Student: The target is an HPt domain-containing protein from Pseudoalteromonas. Its mostly helical site mixes greasy side chains with acidic and other polar ones. How can a nanobody cover the former without stripping water from the latter and leaving them unpaired?

Target sequence: MDISNLDRLQVLNEQVMHELLGDDESEINNFRQQFLQQAKSSLQKIASFYREQQFKQIKDEAHYLKTSAKAIGAERCAYYLQQLEDASLALDKAQCKNHIQSLSNEIKGVFRACSTQK

Starting nanobody: EVQLVESGGGVVQPGGSLRLSCAASGFSSLEWNSYWYRQAAGIERELIARIDPGGPVYYVDSVKGRFTISRDNSENTMYLQMNSLRAEDTGLYYCAKFPRRGGGKILAIIWGQGTLVTVSS

Tutor: We can follow that through substitutions in the binder, each step building on the running best. All structures and binding outcomes here are computed, not measured. Numbering is sequential along each chain, with no antibody scheme.

At the start, the binder's CDR3 loop sets F98, P99, L107 and I109 against a patch that includes target L20, F31 and A71. Binder N33, Y35 and R50 hydrogen-bond to the target's backbone, and binder R100 pairs with target D24.

Student: Does F98→L together with G102→L strengthen binding to the target?

Tutor: No, predicted binding gets much weaker. In CDR3, F98 lies against target M17, L20, L21, F31 and A71, while the backbone of G102 hydrogen-bonds to target E27. The variant has no reliable placement. Leucine may underfill the aromatic ring's space or restrict the loop where glycine was, but this step cannot separate the two.

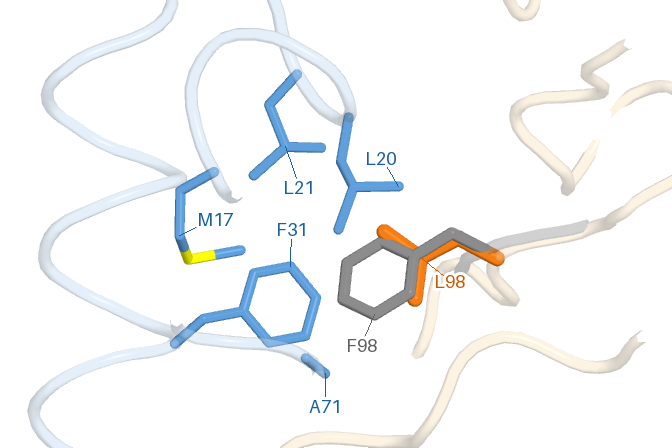
F98→L overlaid on the earlier pose, with the old side chain gray, the new one orange, and target M17, L20, L21, F31 and A71 blue. The close-ups each come from a single predicted structure, whose polar contacts are dashed; the discussion ignores those that don't recur across predictions.

Student: Can you tell me whether N33→Y improves or worsens binding?

Tutor: It worsens it, by prediction. In CDR1, N33 hydrogen-bonds to the backbone of target L20. Tyrosine instead touches target L21 and bonds to D24, and binder Y37 gains a bond to target E19. But binder F98 loses target M17 and L20, and binder G102 loses target E27, which may outweigh the gains.

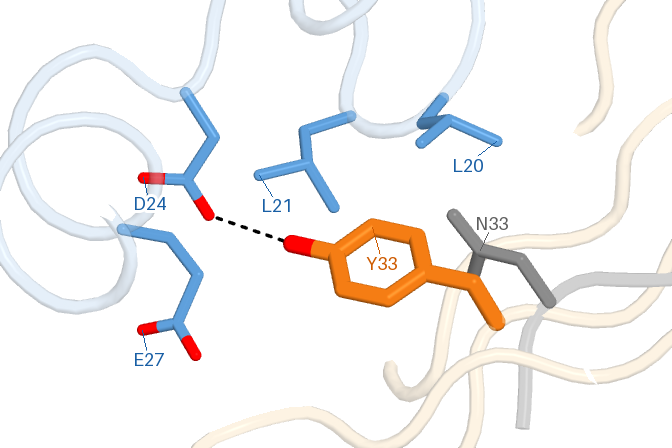
N33→Y beside target L20, L21, D24 and E27.

Student: Describe the change in predicted affinity from Y35→I with A108→F.

Tutor: Predicted affinity falls sharply. Binder Y35 both rests on target L20 and bonds to its backbone, while binder A108 only grazes target T67 and A71. No convincing complex emerges afterwards. Isoleucine lacks the hydroxyl and phenylalanine may crowd the helix, so either could be responsible.

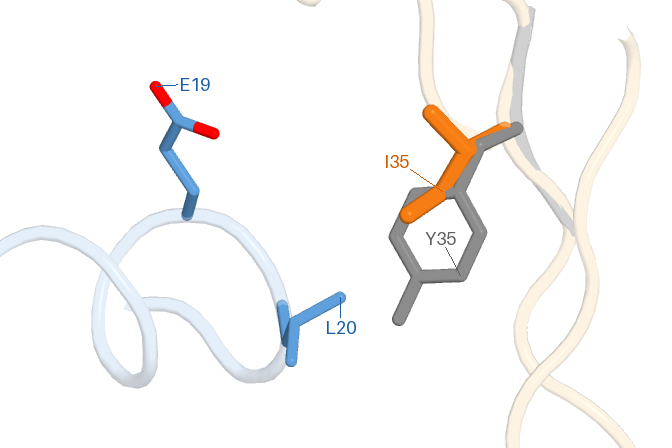
Y35→I overlaid on the earlier pose, near target E19 and L20.

Student: Is complex formation favoured or disfavoured by R50→S?

Tutor: Strongly disfavoured in the prediction. R50 in CDR2 donates a hydrogen bond to the backbone of target E19, and with serine the binder's placement becomes uncertain. Serine is probably too short to reach, and it also removes a positive charge beside an acidic surface.

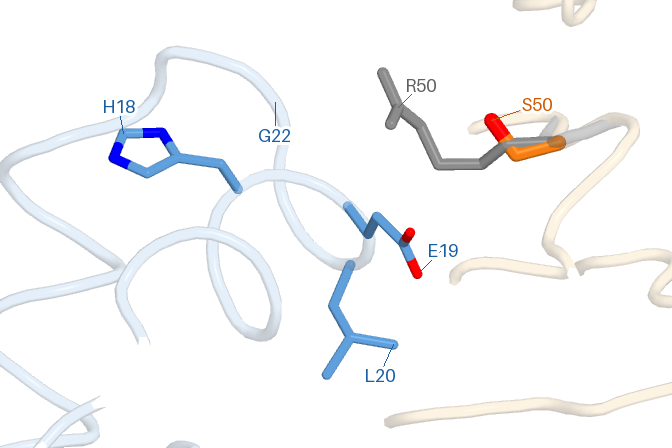
R50→S overlaid on the earlier pose, near target H18, E19, L20 and G22.

Student: Does R101→L strengthen binding?

Tutor: No, modelled binding gets far weaker. R101 in CDR3 only brushes target E27, yet the variant has no dependable pose. So light a contact hardly explains the loss, though attraction between the opposite charges may matter.

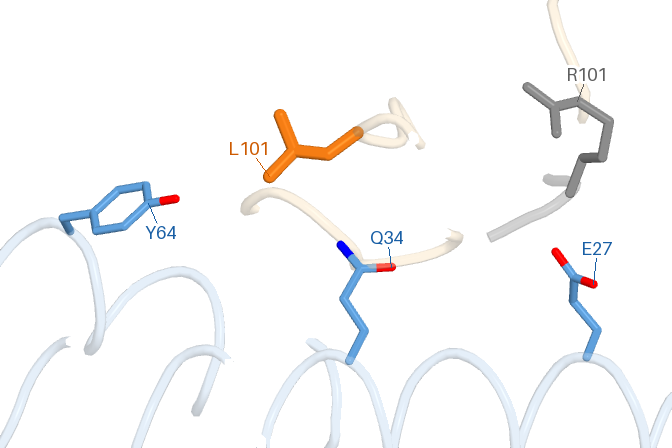
R101→L overlaid on the earlier pose, with target E27, Q34 and Y64.

Student: Does G102→W improve or worsen binding?

Tutor: Neither; the prediction looks neutral. The binder trades glycine's backbone bond to target E27 for tryptophan's packing against target F31 and Q34. Meanwhile binder G104 loses its bond to target Q34, and binder L107 loses target Q34 and F35. These seem to cancel, and the starting design remains the running best.

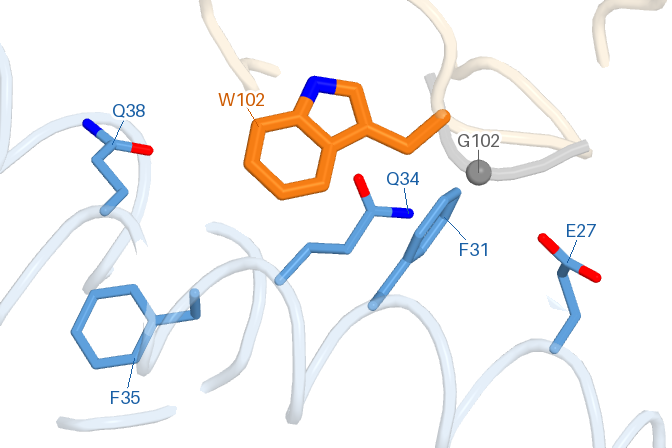
G102→W among target E27, F31, Q34, F35 and Q38.

Student: How does predicted affinity change with L107→F?

Tutor: Predicted affinity rises, and this becomes the running best. Like leucine, the CDR3 phenylalanine sits against target F31, F35, S68 and I72, with a backbone hydrogen bond to S68. Leucine also touches target Q34, so the gain comes without new partners. A larger, flat ring may simply fit this partly aromatic hollow better.

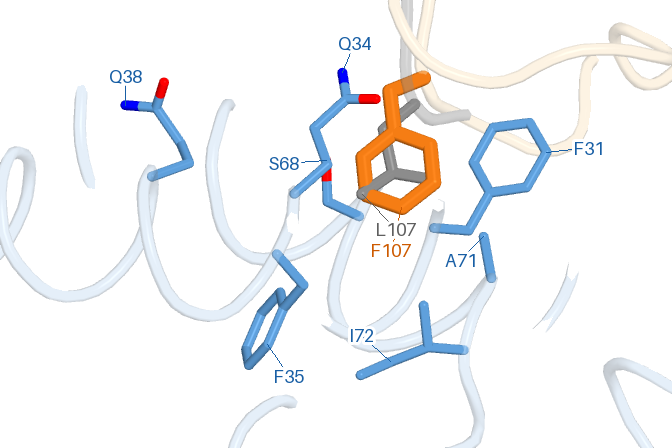
L107→F among target F31, F35, S68 and I72.

Student: With F107 carried forward, is complex formation favoured or disfavoured by N33→Y plus K105→T?

Tutor: Disfavoured, as modelled. Binder position 33 again exchanges its bond to the backbone of target L20 for contact with L21. In CDR3, K105 has no lasting partner, and threonine merely skims target Q38. This step alone cannot divide the blame.

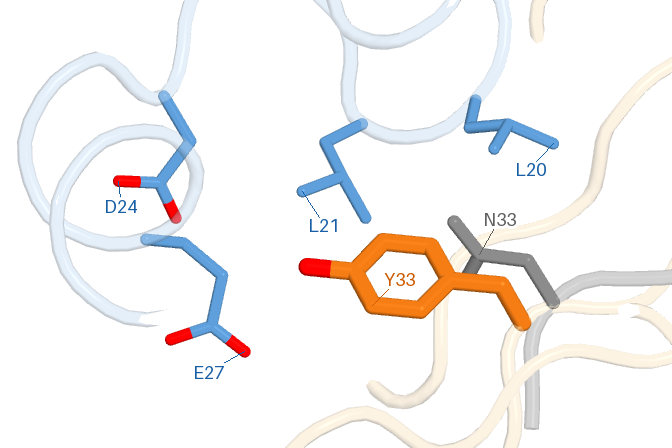
N33→Y near target L20, L21, D24 and E27.

Student: Does N33→Y alone strengthen binding of the running best?

Tutor: No, predicted binding gets weaker, so the loss does not require K105→T. Tyrosine leans on target L21 instead of bonding to L20, and binder R101 loses the contact with target E27 that it makes in the running best. The bulky ring may be disturbing CDR3.

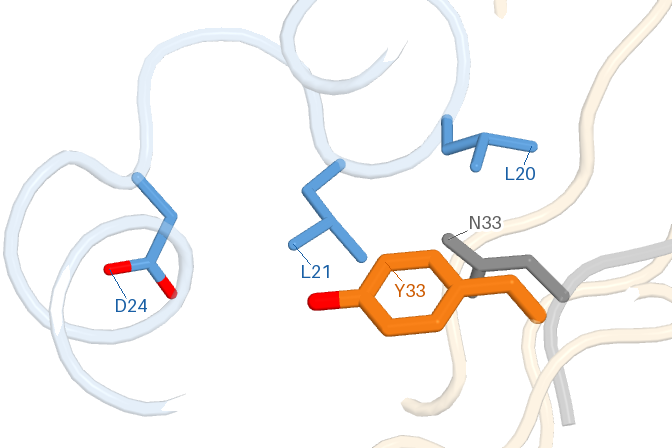
N33→Y with target L20, L21 and D24.

Student: Can you tell me whether R101→W improves or worsens binding?

Tutor: It is predicted to worsen it greatly. Binder R101 lies along target E27, and the tryptophan variant finds no clear docking position. Since leucine also fares badly, hydrophobic bulk seems a poor replacement for a flexible, positive side chain here.

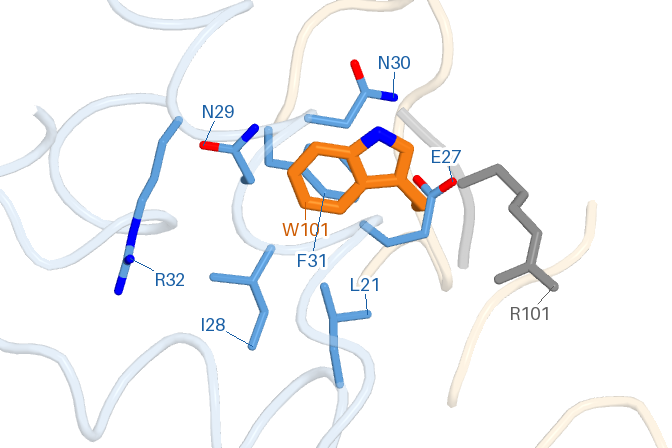
R101→W overlaid on the earlier pose, near target L21, E27, N30 and F31.

Student: What happens to predicted affinity with R100→Y and K105→T?

Tutor: Predicted affinity falls. R100 in CDR3 forms a salt bridge with target D24, whereas tyrosine scarcely reaches target E27. Binder T105 adds a backbone hydrogen bond to target Y64, apparently too little to compensate.

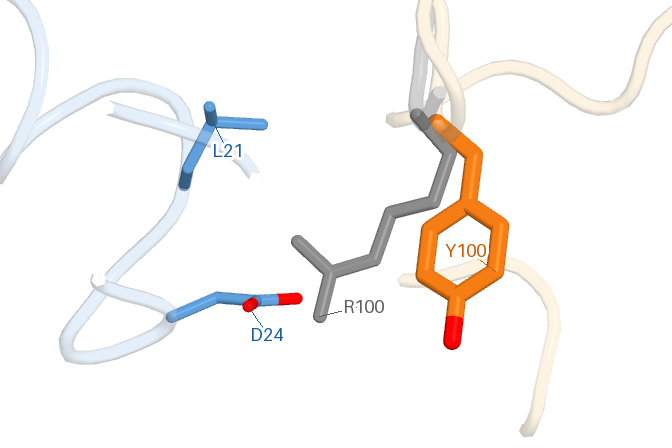
R100→Y near target L21 and D24.

Student: Is complex formation favoured or disfavoured by R100→Y on its own?

Tutor: Disfavoured, according to the prediction. Once more the salt bridge to target D24 gives way to a glancing touch on target E27. This isolates the substitution and suggests that the lost charge pair is the cost.

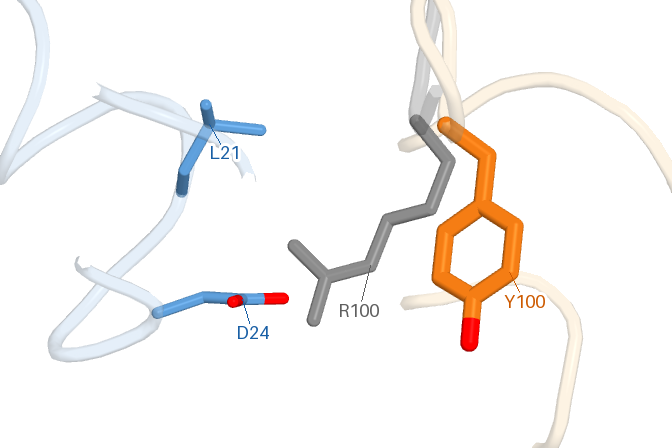
R100→Y alongside target L21 and D24.

Student: Does V57→L combined with R100→Y strengthen binding?

Tutor: No, computed binding gets much weaker. Binder Y100 holds no contact in place of the salt bridge. Binder N33 and R50 also lose their bonds to the target backbone, and binder R101 leaves target E27. Position 57 in CDR2 has no stable target contact with either side chain, so any part it plays is presumably indirect.

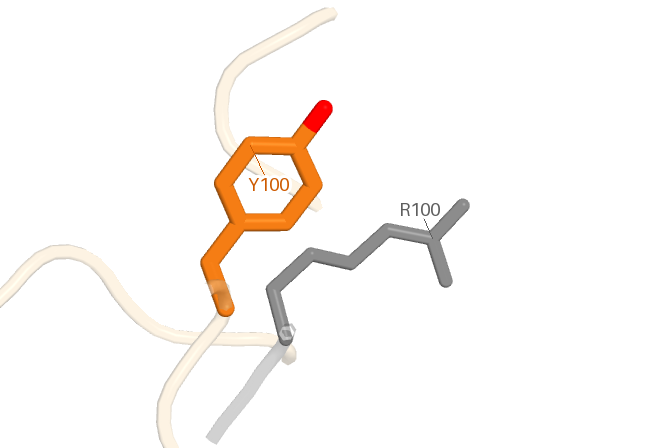
R100→Y, with the old binder overlaid on the new pose and no target residue close enough to draw.

Student: Does I109→V improve or worsen binding?

Tutor: It worsens predicted binding severely. I109 in CDR3 touches target L20 and A71, and the valine variant cannot be placed with confidence. Valine is only one carbon smaller, which suggests that this spot needs a close hydrophobic fit.

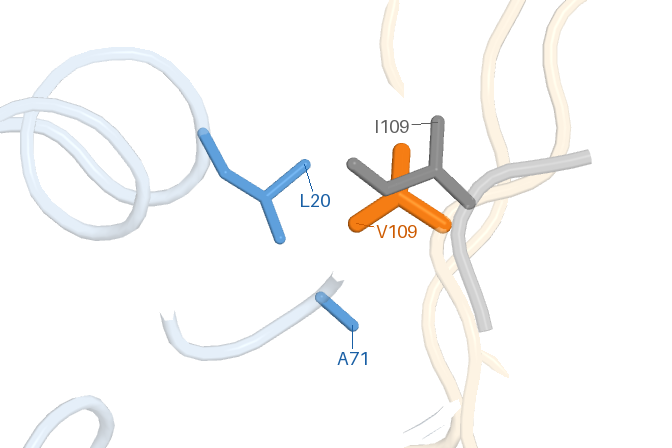
I109→V beside target L20 and A71.

Student: Describe the change in predicted affinity from L30→S with P99→G.

Tutor: Predicted affinity falls. Position 30 in CDR1 has no regular target partner before or after, but glycine in CDR3 gives up proline's contact with target F31. Binder R50 shifts its bond from the backbone of target E19 to L20, and binder R100 gains target F31 and Q34. Binder N33 and F98 lose target L20 and L21, respectively. A looser loop could explain the rearrangement, though neither substitution is tried alone.

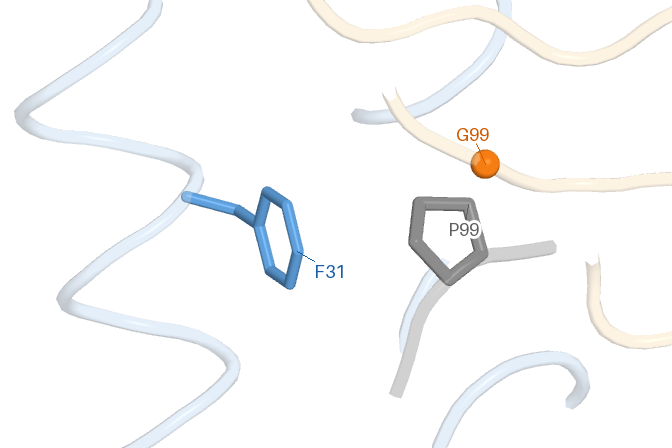
P99→G next to target F31.

Student: Is complex formation favoured or disfavoured by R101→L now that the binder has F107?

Tutor: Heavily disfavoured in the model. The arginine that rests against target E27 is gone, and again no trustworthy pose results. Binder F107 does not appear to make that charge dispensable.

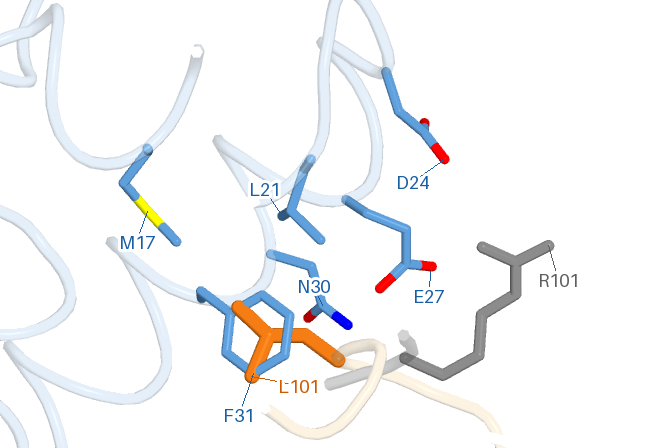
R101→L overlaid on the earlier pose, near target D24, E27, N30 and F31.

Student: Does S34→L with I109→V strengthen binding?

Tutor: No, binding is expected to get far weaker, and the complex is poorly defined. S34 in CDR1 has no consistent target contact, while binder I109 covers target L20 and A71. Valine alone already causes a large predicted loss, and leucine does not rescue it.

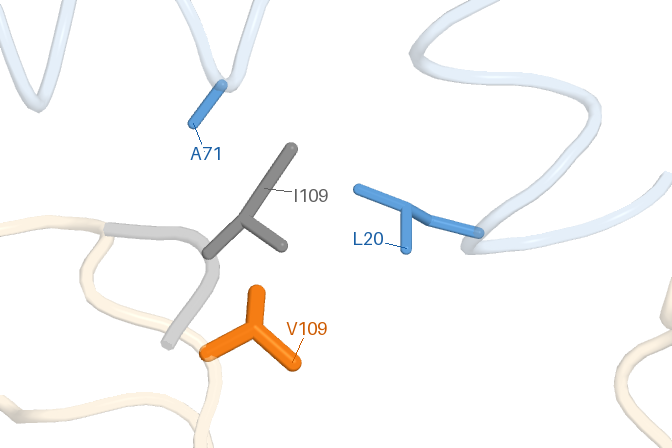
I109→V with target L20 and A71.

Student: Can you tell me whether P56→K with G102→P improves or worsens binding?

Tutor: It improves predicted binding, and both join the running best. Binder P102 nestles against target N30, F31 and Q34, replacing glycine's bond to E27. Binder F107 gains backbone hydrogen bonds to target T67 and the backbone of S68, although binder N33 loses its bond to target L20. Position 56 in CDR2 has no persistent contact either way. Proline may hold CDR3 in a useful shape, and lysine may add distant attraction, but neither is isolated.

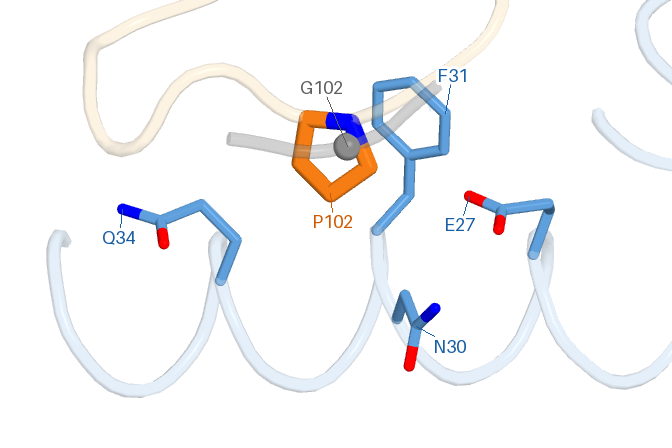
G102→P among target E27, N30, F31 and Q34.

Student: Which design is best overall?

Tutor: The one carrying P56→K, G102→P and L107→F. It is predicted to bind far better than the start, with a confidently modelled interface.

Final sequence: EVQLVESGGGVVQPGGSLRLSCAASGFSSLEWNSYWYRQAAGIERELIARIDPGGKVYYVDSVKGRFTISRDNSENTMYLQMNSLRAEDTGLYYCAKFPRRPGGKIFAIIWGQGTLVTVSS

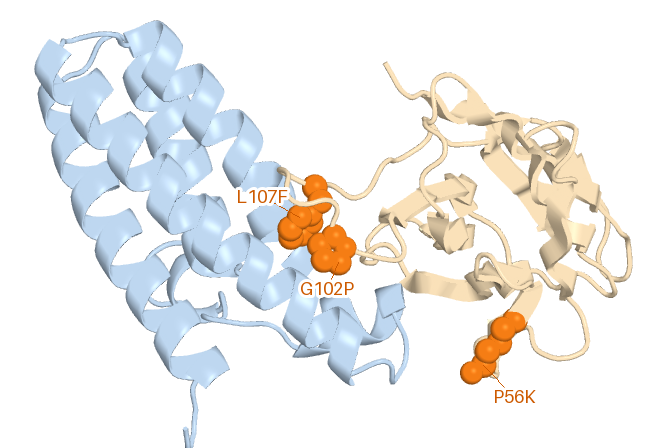
The whole final complex, with the target pale blue, the binder pale orange, and the side chains from P56→K, G102→P and L107→F as orange spheres.

Student: So what does this target want from a binder?

Tutor: The predictions favour a closely fitted hydrophobic centre built from CDR3. Binder F98 spreads a ring over target M17, L20, L21, F31 and A71, binder F107 sets another against target F31, F35 and I72, and binder I109 spans target L20 and A71. Proline suits binder position 102, at least alongside K56, whereas tryptophan brings no net gain.

Around that centre, they favour hydrogen-bond donors with enough reach, binder Y35 and R50, for the backbone of target L20 and E19. They also favour arginines facing the acids. Binder R101 forms a salt bridge with target E27 in the final design, and binder R100 outperforms tyrosine, although its earlier bridge to target D24 is not among the final contacts.

They argue against replacing those arginines with uncharged residues, shortening binder I109, or putting tyrosine at binder position 33. Substituting binder Y35, F98 or P99 also looks risky, though that evidence comes only from paired substitutions.